# A nanobody against a helical face of a Rokubacteria sensor kinase

A lysine held by two binder aspartates is the most distinctive residue of this site. It belongs to an NtrC-family two-component sensor histidine kinase from unclassified Candidatus Rokubacteria, and the binder is a 124-residue nanobody (VHH). Every structure and binding outcome here comes from computation, with no experimental measurement.

Target sequence: MSRIGRQRRILVVEDDEMVRDAVAMMLRTDDHEVVTASTAAEALGLLERGSYDVIVSDLRIPYMDGPTFYREVKQRWPAALPRLIFMTGSAEDPESARFLRETGVPVLAKPFTPESLRQAVQRAFGAP

Starting binder: QVQLVESGGGLVQPGGSLRLSCAASGFTFSWFDMGWFRQDPGKEREFVAALSDFGDRPAYADSVKGRFTISRDNAKNTLYLQMNNPKPEDTAVYYCARIRAVSRFISRDDVDYWGQGTQVTVSS

Backbone model:
Amino acid sequence: MSRIGRQRRILVVEDDEMVRDAVAMMLRTDDHEVVTASTAAEALGLLERGSYDVIVSDLRIPYMDGPTFYREVKQRWPAALPRLIFMTGSAEDPESARFLRETGVPVLAKPFTPESLRQAVQRAFGAP
Amino acid sequence: QVQLVESGGGLVQPGGSLRLSCAASGFTFSWFDMGWFRQDPGKEREFVAALSDFGDRPAYADSVKGRFTISRDNAKNTLYLQMNNPKPEDTAVYYCARIRAVSRFISRDDVDYWGQGTQVTVSS
């Protein structure tokens, strides 16, 4: 209800510069503080040095897939786990599809609108 | 279809030991935290123990600490509860439980699948 409009610190993990910049712009238009990472290793390093209200990550990142990134966050920063959102493409491999289905981690299917991103962030921040 | 099948329950003497097993199927076992809960008739299920998906972070109810040990074998998709020095108060139906993947709490409300239960009776 009144949680809409509070500034949040959001970590965006996306290796594609165009997608990363577009997502960051959408979130900054809503007055969020956005930190970006282009690799999973960079994202994990940022998580070690600071805290974030929401993590928005591409499911497919080179050298560390989404299930592996999820397990790292779960193990090291369990408080952040309910606030993790995956961005997904139209065709996920069978293991990634099973992962999303079994775990129920929130997803945002590409392409998405600024409104759908806003709603996903709001729901994730409201998670217990 | 997610299934959790408990075994190993039965009658045990105070001060003895009993080992419960839970065979898991229908899901990727290594992706989930797992737990044991127990229930007396007419009461709500109460937390006994939980174990992280890697097997490295156990948690126990105060009433069982130092006596019960939770473990898992991800290669066999099996969760265990070693019950040492059981007391008559440990008499209950014991349930294997899968913890919701995105939950950061361990309560009965964070369980998304339950087993059918196995009876443990500690004689007086």
């Amino acid at each position: 209800m009144s949680r809409i409009g509070r500034q949040r610190r959001i970590l965006v993990v996306e290796d594609d510069e165009m997608v990363r910049d577009a997502v960051a712009m959408m979130l900054r238009t809503d007055d969020h503080e956005v930190v970006t990472a282009s690799t999973a290793a960079e994202a994990l390093g940022l998580l070690e040095r600071g805290s974030y209200d929401v993590i928005v990550s591409d499911l497919r990142i080179p050298y560390m897939d989404g299930p592996t990134f999820y397990r790292e966050v779960k193990q090291r920063w369990p408080a952040a786990l309910p606030r993790l959102i995956f961005m997904t493409g139209s065709a996920e491999d069978p293991e990634s599809a099973r992962f999303l289905r079994e775990t129920g981690v929130p997803v945002l299917a590409k392409p998405f609108t600024p409104e759908s991103l806003r709603q996903a962030v709001q729901r994730a921040f409201g998670a217990p | 279809q997610v299934q959790l099948v408990e075994s190993g329950g039965g009658l045990v003497q105070p001060g003895g030991s009993l080992r419960l097993s839970c065979a898991a199927s229908g899901f990727t076992f290594s992706w989930f935290d797992m737990g044991w809960f127990r229930q007396d008739p007419g009461k709500e299920r109460e937390f006994v123990a939980a174990l992280s998906d890697f097997g490295d972070r156990p948690a126990y109810a105060d009433s069982v600490k130092g006596r019960f040990t939770i473990s898992r074998d991800n290669a066999k998709n099996t969760l265990y509860l070693q019950m040492n020095n059981p007391k008559p108060e440990d008499t209950a139906v014991y349930y294997c439980a899968r913890i919701r993947a995105v939950s950061r709490f361990i309560s009965r409300d964070d369980v998304d699948y339950w087993g059918q239960g196995t009876q443990v009776t500690v004689s007086s």

Numbering runs sequentially along each chain and follows no antibody scheme. In the starting model, binder Asp33 and Asp53 form salt bridges with that lysine, target Lys74. In CDR1, binder Thr28 hydrogen-bonds to target Arg98 and Glu102, while binder Trp31 lies against target Glu95, Arg98, Phe99 and Glu102. Each mutant is built on the current lead, the best design so far, and compared with it.

## CDR3 and its neighbours

The Arg104Leu mutant probably binds the target less well than the starting design. Binder Arg104, in CDR3, rests against target Ala79 and Pro82 and hydrogen-bonds to the backbone of target Pro128, despite the like charge of target Arg83 nearby. The mutant cannot be placed reliably on the target. Leucine removes the charge conflict, but its side chain is shorter and cannot donate a hydrogen bond, which may be the greater loss.

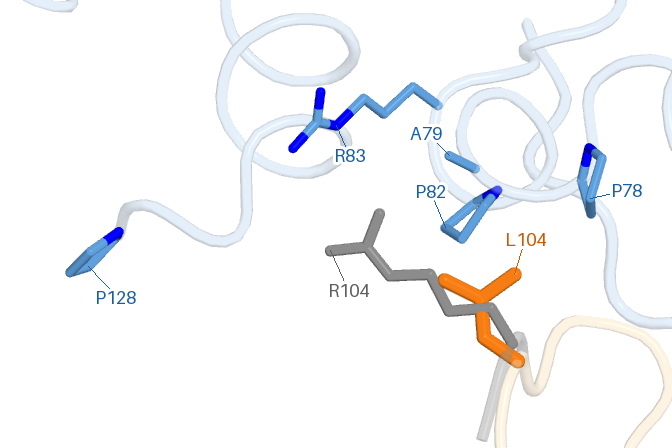
Arg104Leu near target Ala79, Pro82, Arg83 and Pro128, with the old side chain gray, the new one orange and target residues blue. The close-ups each come from a single predicted structure, whose polar contacts are dashed; a bond that most other predictions lack is treated as absent in the text.

Arg98Tyr/Arg104Trp is likely a large setback. Binder Arg98, also in CDR3, only grazes target Glu102, while Arg104 makes the contacts just described. With aromatic rings at both positions, no dependable binding mode emerges. The loss of two flexible, charged side chains may be responsible, but their effects cannot be separated.

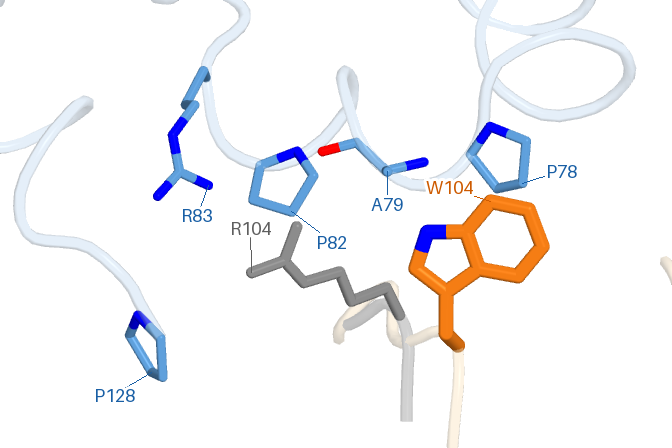
Arg104Trp beside target Pro78, Ala79, Pro82, Arg83 and Pro128.

The binder bearing Asp53Tyr/Ala101Ser/Val102Leu is predicted to engage the target far less tightly than the current lead does. Binder Asp53 in CDR2 pairs with target Lys74. In CDR3, Ala101 touches target Thr103 and makes a backbone hydrogen bond to target Tyr70, and Val102 meets target Val105. The mutant's position is uncertain. Losing a salt bridge is a plausible cause, although the CDR3 mutations may contribute.

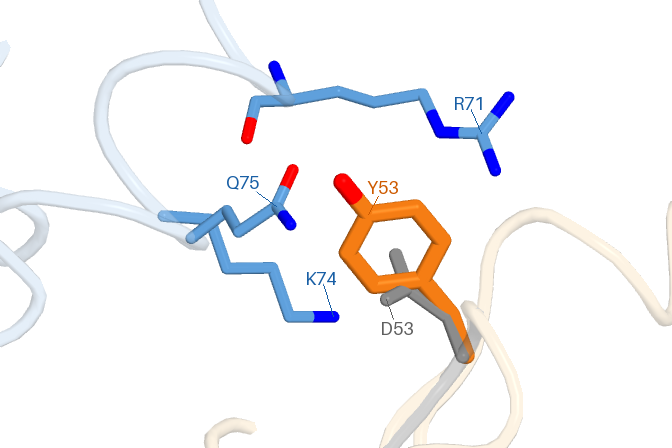
Asp53Tyr near target Arg71, Lys74 and Gln75, with the mutant superimposed on the earlier design's pose.

## The Arg71 edge and the surrounding loops

Predicted binding by the Phe54Glu/Val102Ile mutant surpasses that of the current lead. Binder Phe54 in CDR2 lies against target Arg71 and Gln75, whereas glutamate keeps the Arg71 contact and adds a salt bridge to it. Binder position 102 trades its contact with target Val105 for a light touch on target Lys74 and Pro78.

The binder also shifts. Its Ala101 leaves target Tyr70 and Thr103 to join binder Ser103 against target Pro78, its Asp33 now packs against target Lys74, and its Arg104 is no longer close to target Arg83. Either mutation could drive this rearrangement, and both are carried forward.

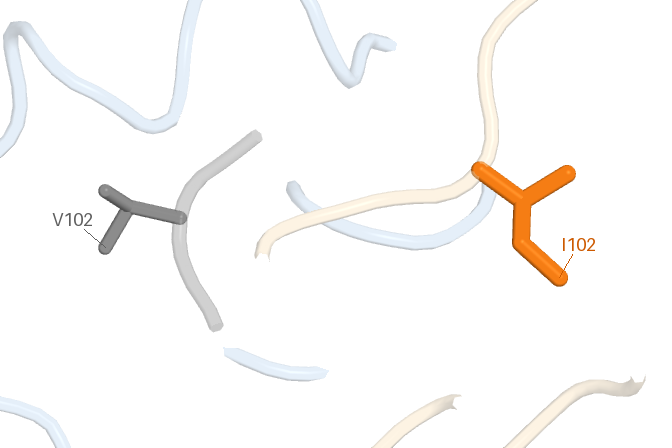
Val102Ile, with the earlier binder superimposed on the mutant's pose and no target residue near enough to draw.

Phe32Leu/Arg98Gln/Ile102Val is thought to leave the binder much less able to bind. Binder Phe32 in CDR1 rests on target Glu102 and Thr103, while binder Arg98 and Ile102 make only marginal contacts. The mutant has no well-defined placement. Leucine lacks the broad, flat face of the ring, which makes position 32 a reasonable suspect among the three.

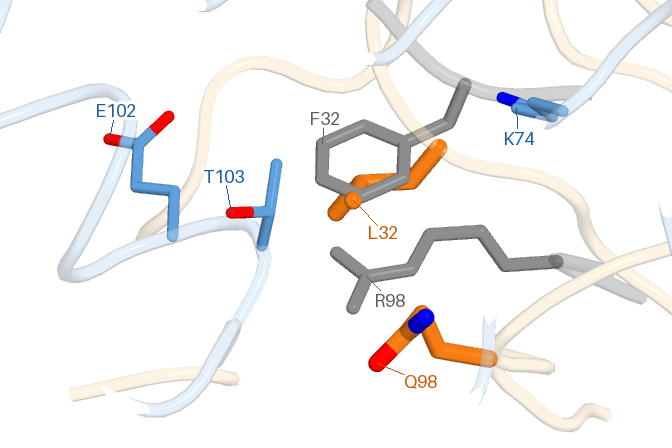
Phe32Leu and Arg98Gln near target Lys74, Glu102 and Thr103.

The Phe27Tyr/Asp33Leu/Arg57Asn mutant probably binds far worse. In the lead, binder Phe27 in CDR1 brushes target Glu102, Asp33 pairs with target Lys74, and Arg57 in CDR2 leans on target Gln75. The new complex cannot be modelled with confidence. Leucine offers the lysine no countercharge, a likely cost, though the other mutations are not tested alone.

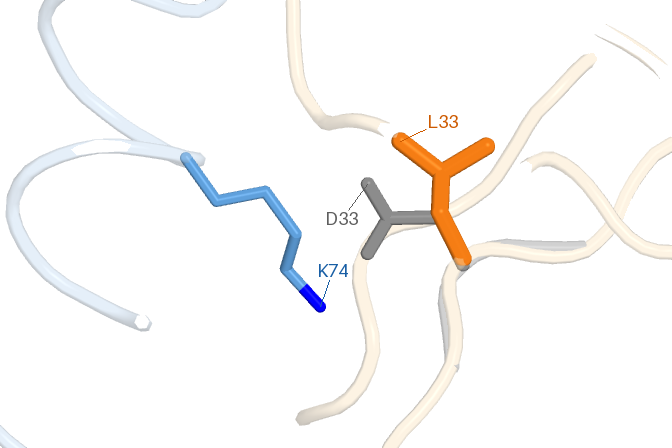
Asp33Leu beside target Lys74, with the mutant superimposed on the earlier design's pose.

Glu54Lys is likely an improvement. Binder Glu54 both touches target Arg71 and forms a salt bridge with it. Lysine keeps the contact but puts a positive charge near the arginine, so the contacts do not explain the gain. The salt bridge is evidently dispensable in the model, and a long, flexible side chain may matter more here than its charge. Lys54 enters the lead.

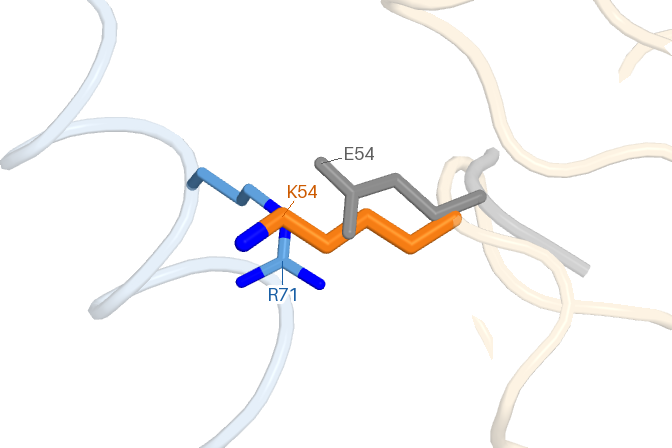
Glu54Lys next to target Arg71.

The binder bearing Phe32Asn/Lys54Asp is expected to engage the target much less tightly than the current lead does. Asparagine replaces the ring lying on target Glu102 and Thr103 with a small polar group, and aspartate shortens the side chain facing target Arg71. No reliable arrangement results. Restoring an opposite charge at binder position 54 is therefore not enough to sustain this combination.

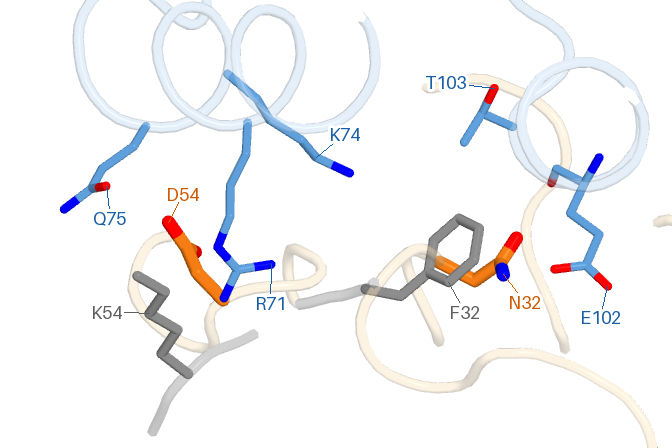
Phe32Asn and Lys54Asp among target Arg71, Lys74, Gln75, Glu102 and Thr103.

Modelled binding by the Phe27Ala/Lys54Ile/Arg98Pro mutant trails that of the current lead by a wide margin. Binder Phe27 and Arg98 scarcely reach target Glu102, and Lys54 lies against target Arg71. The mutant's placement is unresolved. Alanine could leave a cavity beneath CDR1 and proline could distort the base of CDR3, so the damage may lie partly within the binder.

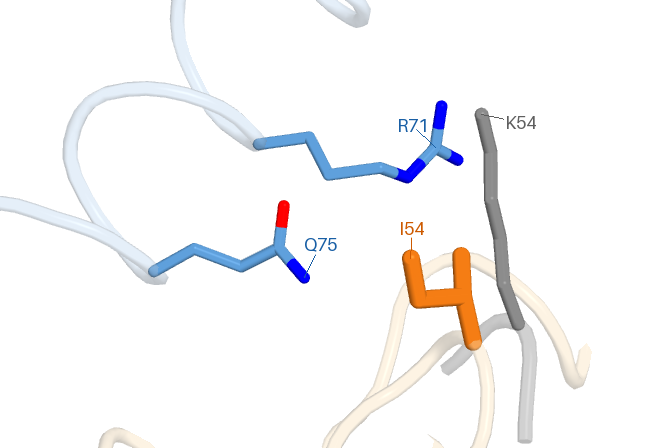
Lys54Ile near target Arg71 and Gln75.

Lys54Phe/Arg57Val/Ser103Val is thought to leave the binder far less able to bind. Three polar binder residues, touching target Arg71, Gln75 and Pro78 respectively, become hydrophobic, and no trustworthy model of the complex follows. Phenylalanine is compatible with a defined complex in the starting design, so the valines or the altered context may be at fault.

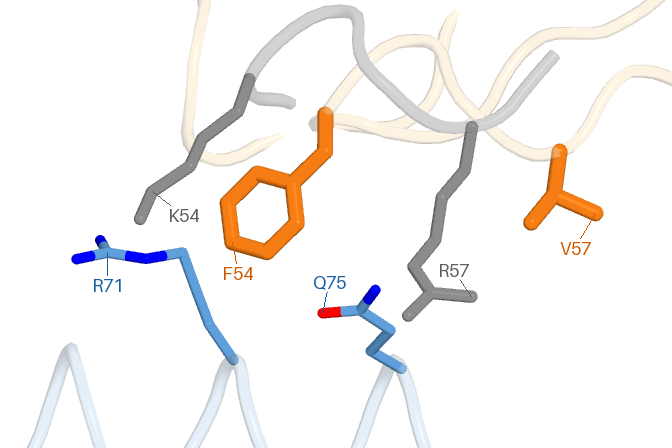
Lys54Phe and Arg57Val beside target Arg71 and Gln75.

## The Pro78 patch and the Glu102 face

The Arg57Ser/Ile102Pro mutant probably binds much worse. Binder Arg57 contacts target Gln75, and Ile102 skims target Lys74 and Pro78. The mutant lacks a clear binding position. Serine may be too short to reach the glutamine, and proline may bend CDR3 unfavorably.

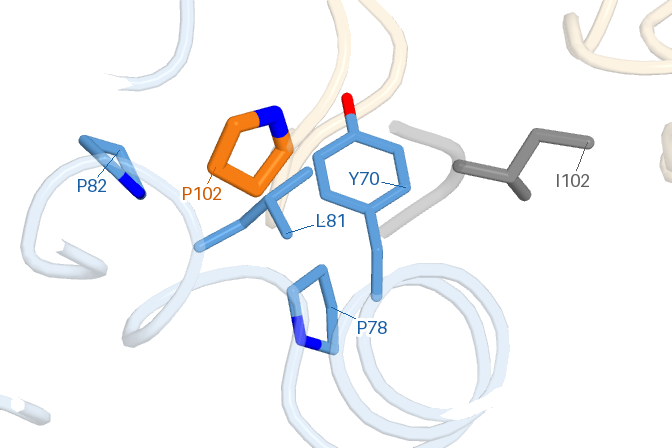
Ile102Pro near target Tyr70, Pro78, Leu81 and Pro82, with the mutant superimposed on the earlier design's pose.

Ser103Phe is likely a major setback. Binder Ser103 sits against target Pro78, and with phenylalanine in its place the binder cannot be positioned confidently. Aromatic rings often stack well on proline, but the loop in this lead may not accommodate the extra bulk.

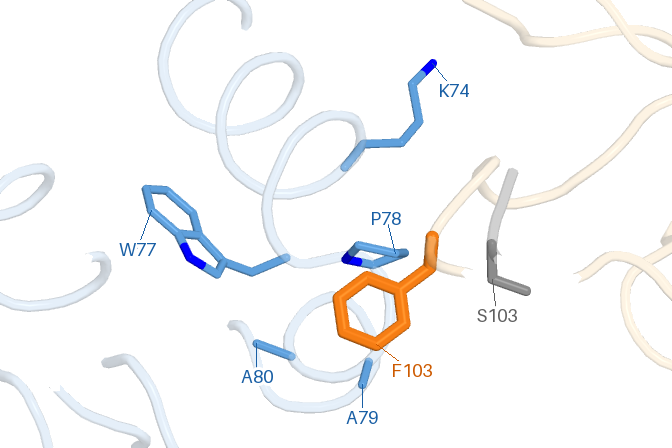
Ser103Phe near target Lys74, Trp77, Pro78, Ala79 and Ala80, with the mutant superimposed on the earlier design's pose.

The binder bearing Phe32Met/Arg57Leu/Arg98Tyr is predicted to engage the target far less tightly than the current lead does. The mutations alter the binder's ring on target Glu102 and Thr103, its contact with target Gln75, and its glancing approach to target Glu102. No convincing complex emerges. Methionine and leucine may fit less well than the flat ring and long arginine they replace, but no single cause is isolated.

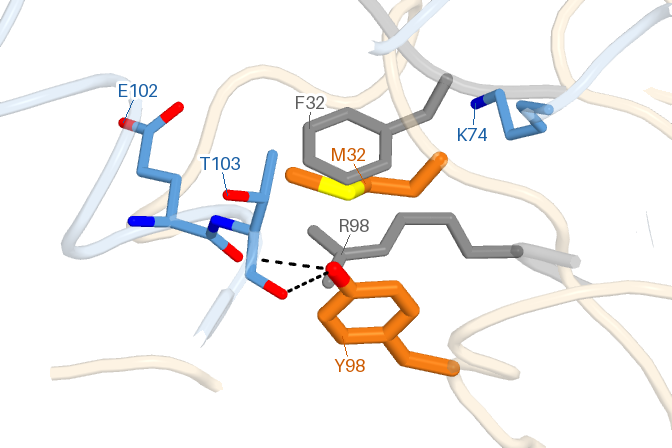
Phe32Met and Arg98Tyr near target Lys74, Glu102 and Thr103.

Computed binding by the Ser103Phe/Ser107Thr/Asp112Ala mutant surpasses that of the current lead. Binder Phe103 rests on target Pro78, as the serine does, and binder Arg98 gains a hydrogen bond to the backbone of target Glu102. CDR3 positions 107 and 112 make no consistent target contact before or after.

Because Ser103Phe alone fares so poorly, one or both accompanying mutations appear to make the difference. They may reshape the loop or, in the case of Asp112Ala, free binder Arg98 from an internal charge pairing. All three mutations are retained.

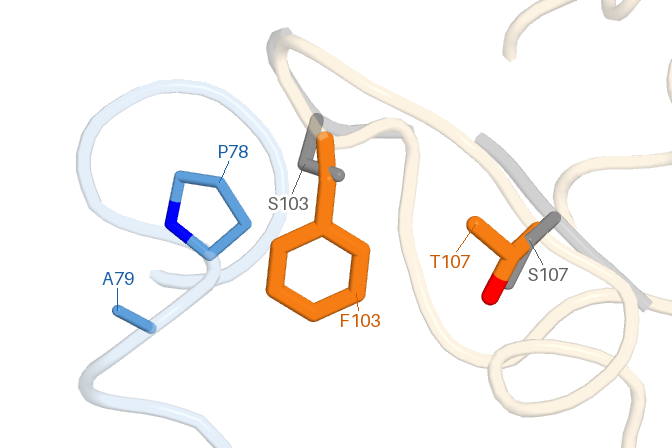
Ser103Phe and Ser107Thr, shown with target Pro78 and Ala79.

Phe32Tyr is thought to leave the binder much less able to bind. Binder Phe32 lies on target Glu102 and Thr103, and adding one hydroxyl leaves the complex without a reliable model. Together with the leucine, asparagine and methionine mutants, this suggests a snug fit that suits an unsubstituted ring, although only tyrosine is tested alone.

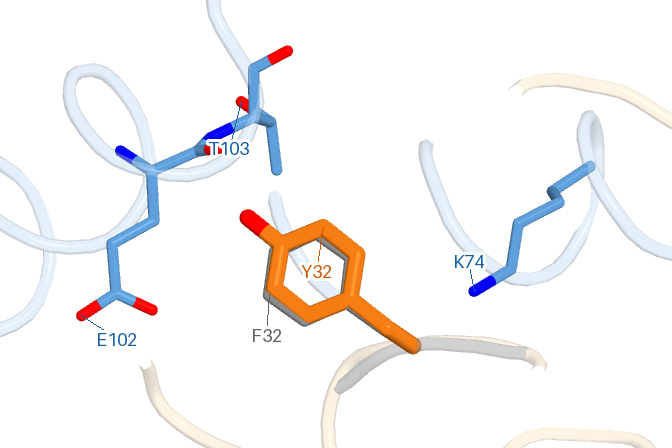
Phe32Tyr near target Lys74, Glu102 and Thr103, with the mutant superimposed on the earlier design's pose.

## The assembled interface

The best design overall carries Phe54Lys/Val102Ile/Ser103Phe/Ser107Thr/Asp112Ala. It is predicted to bind far better than the starting design, and its modelled interface is of moderate confidence.

Final binder: QVQLVESGGGLVQPGGSLRLSCAASGFTFSWFDMGWFRQDPGKEREFVAALSDKGDRPAYADSVKGRFTISRDNAKNTLYLQMNNPKPEDTAVYYCARIRAIFRFITRDDVAYWGQGTQVTVSS

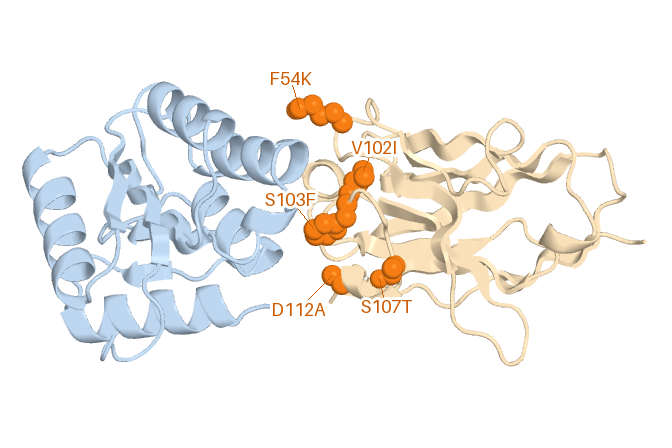
The whole final complex, with the target pale blue, the binder pale orange and side chains that differ from the start as orange spheres.

The predictions favor a CDR1 that covers the target helix around Glu102. Binder Thr28 supplies hydrogen bonds, Trp31 supplies a broad aromatic surface and a backbone hydrogen bond to target Lys74, and position 32 prefers phenylalanine. They also favor acidic binder residues at 33 and 53 for target Lys74, and arginines at 57 and 98 to reach target Gln75 and the Glu102 backbone. Support for these four positions comes from modelled contacts and combined mutations.

At binder position 54, lysine is favored over glutamate despite the nearby target Arg71. Target Pro78 is covered by binder Ala101 and Phe103, but that phenylalanine is favored only alongside Ser107Thr/Asp112Ala. The predictions argue against replacing binder Phe32, even with tyrosine, and against leucine in place of binder Arg104. More tentatively, they disfavor removing either aspartate around target Lys74 or introducing proline at binder position 98 or 102.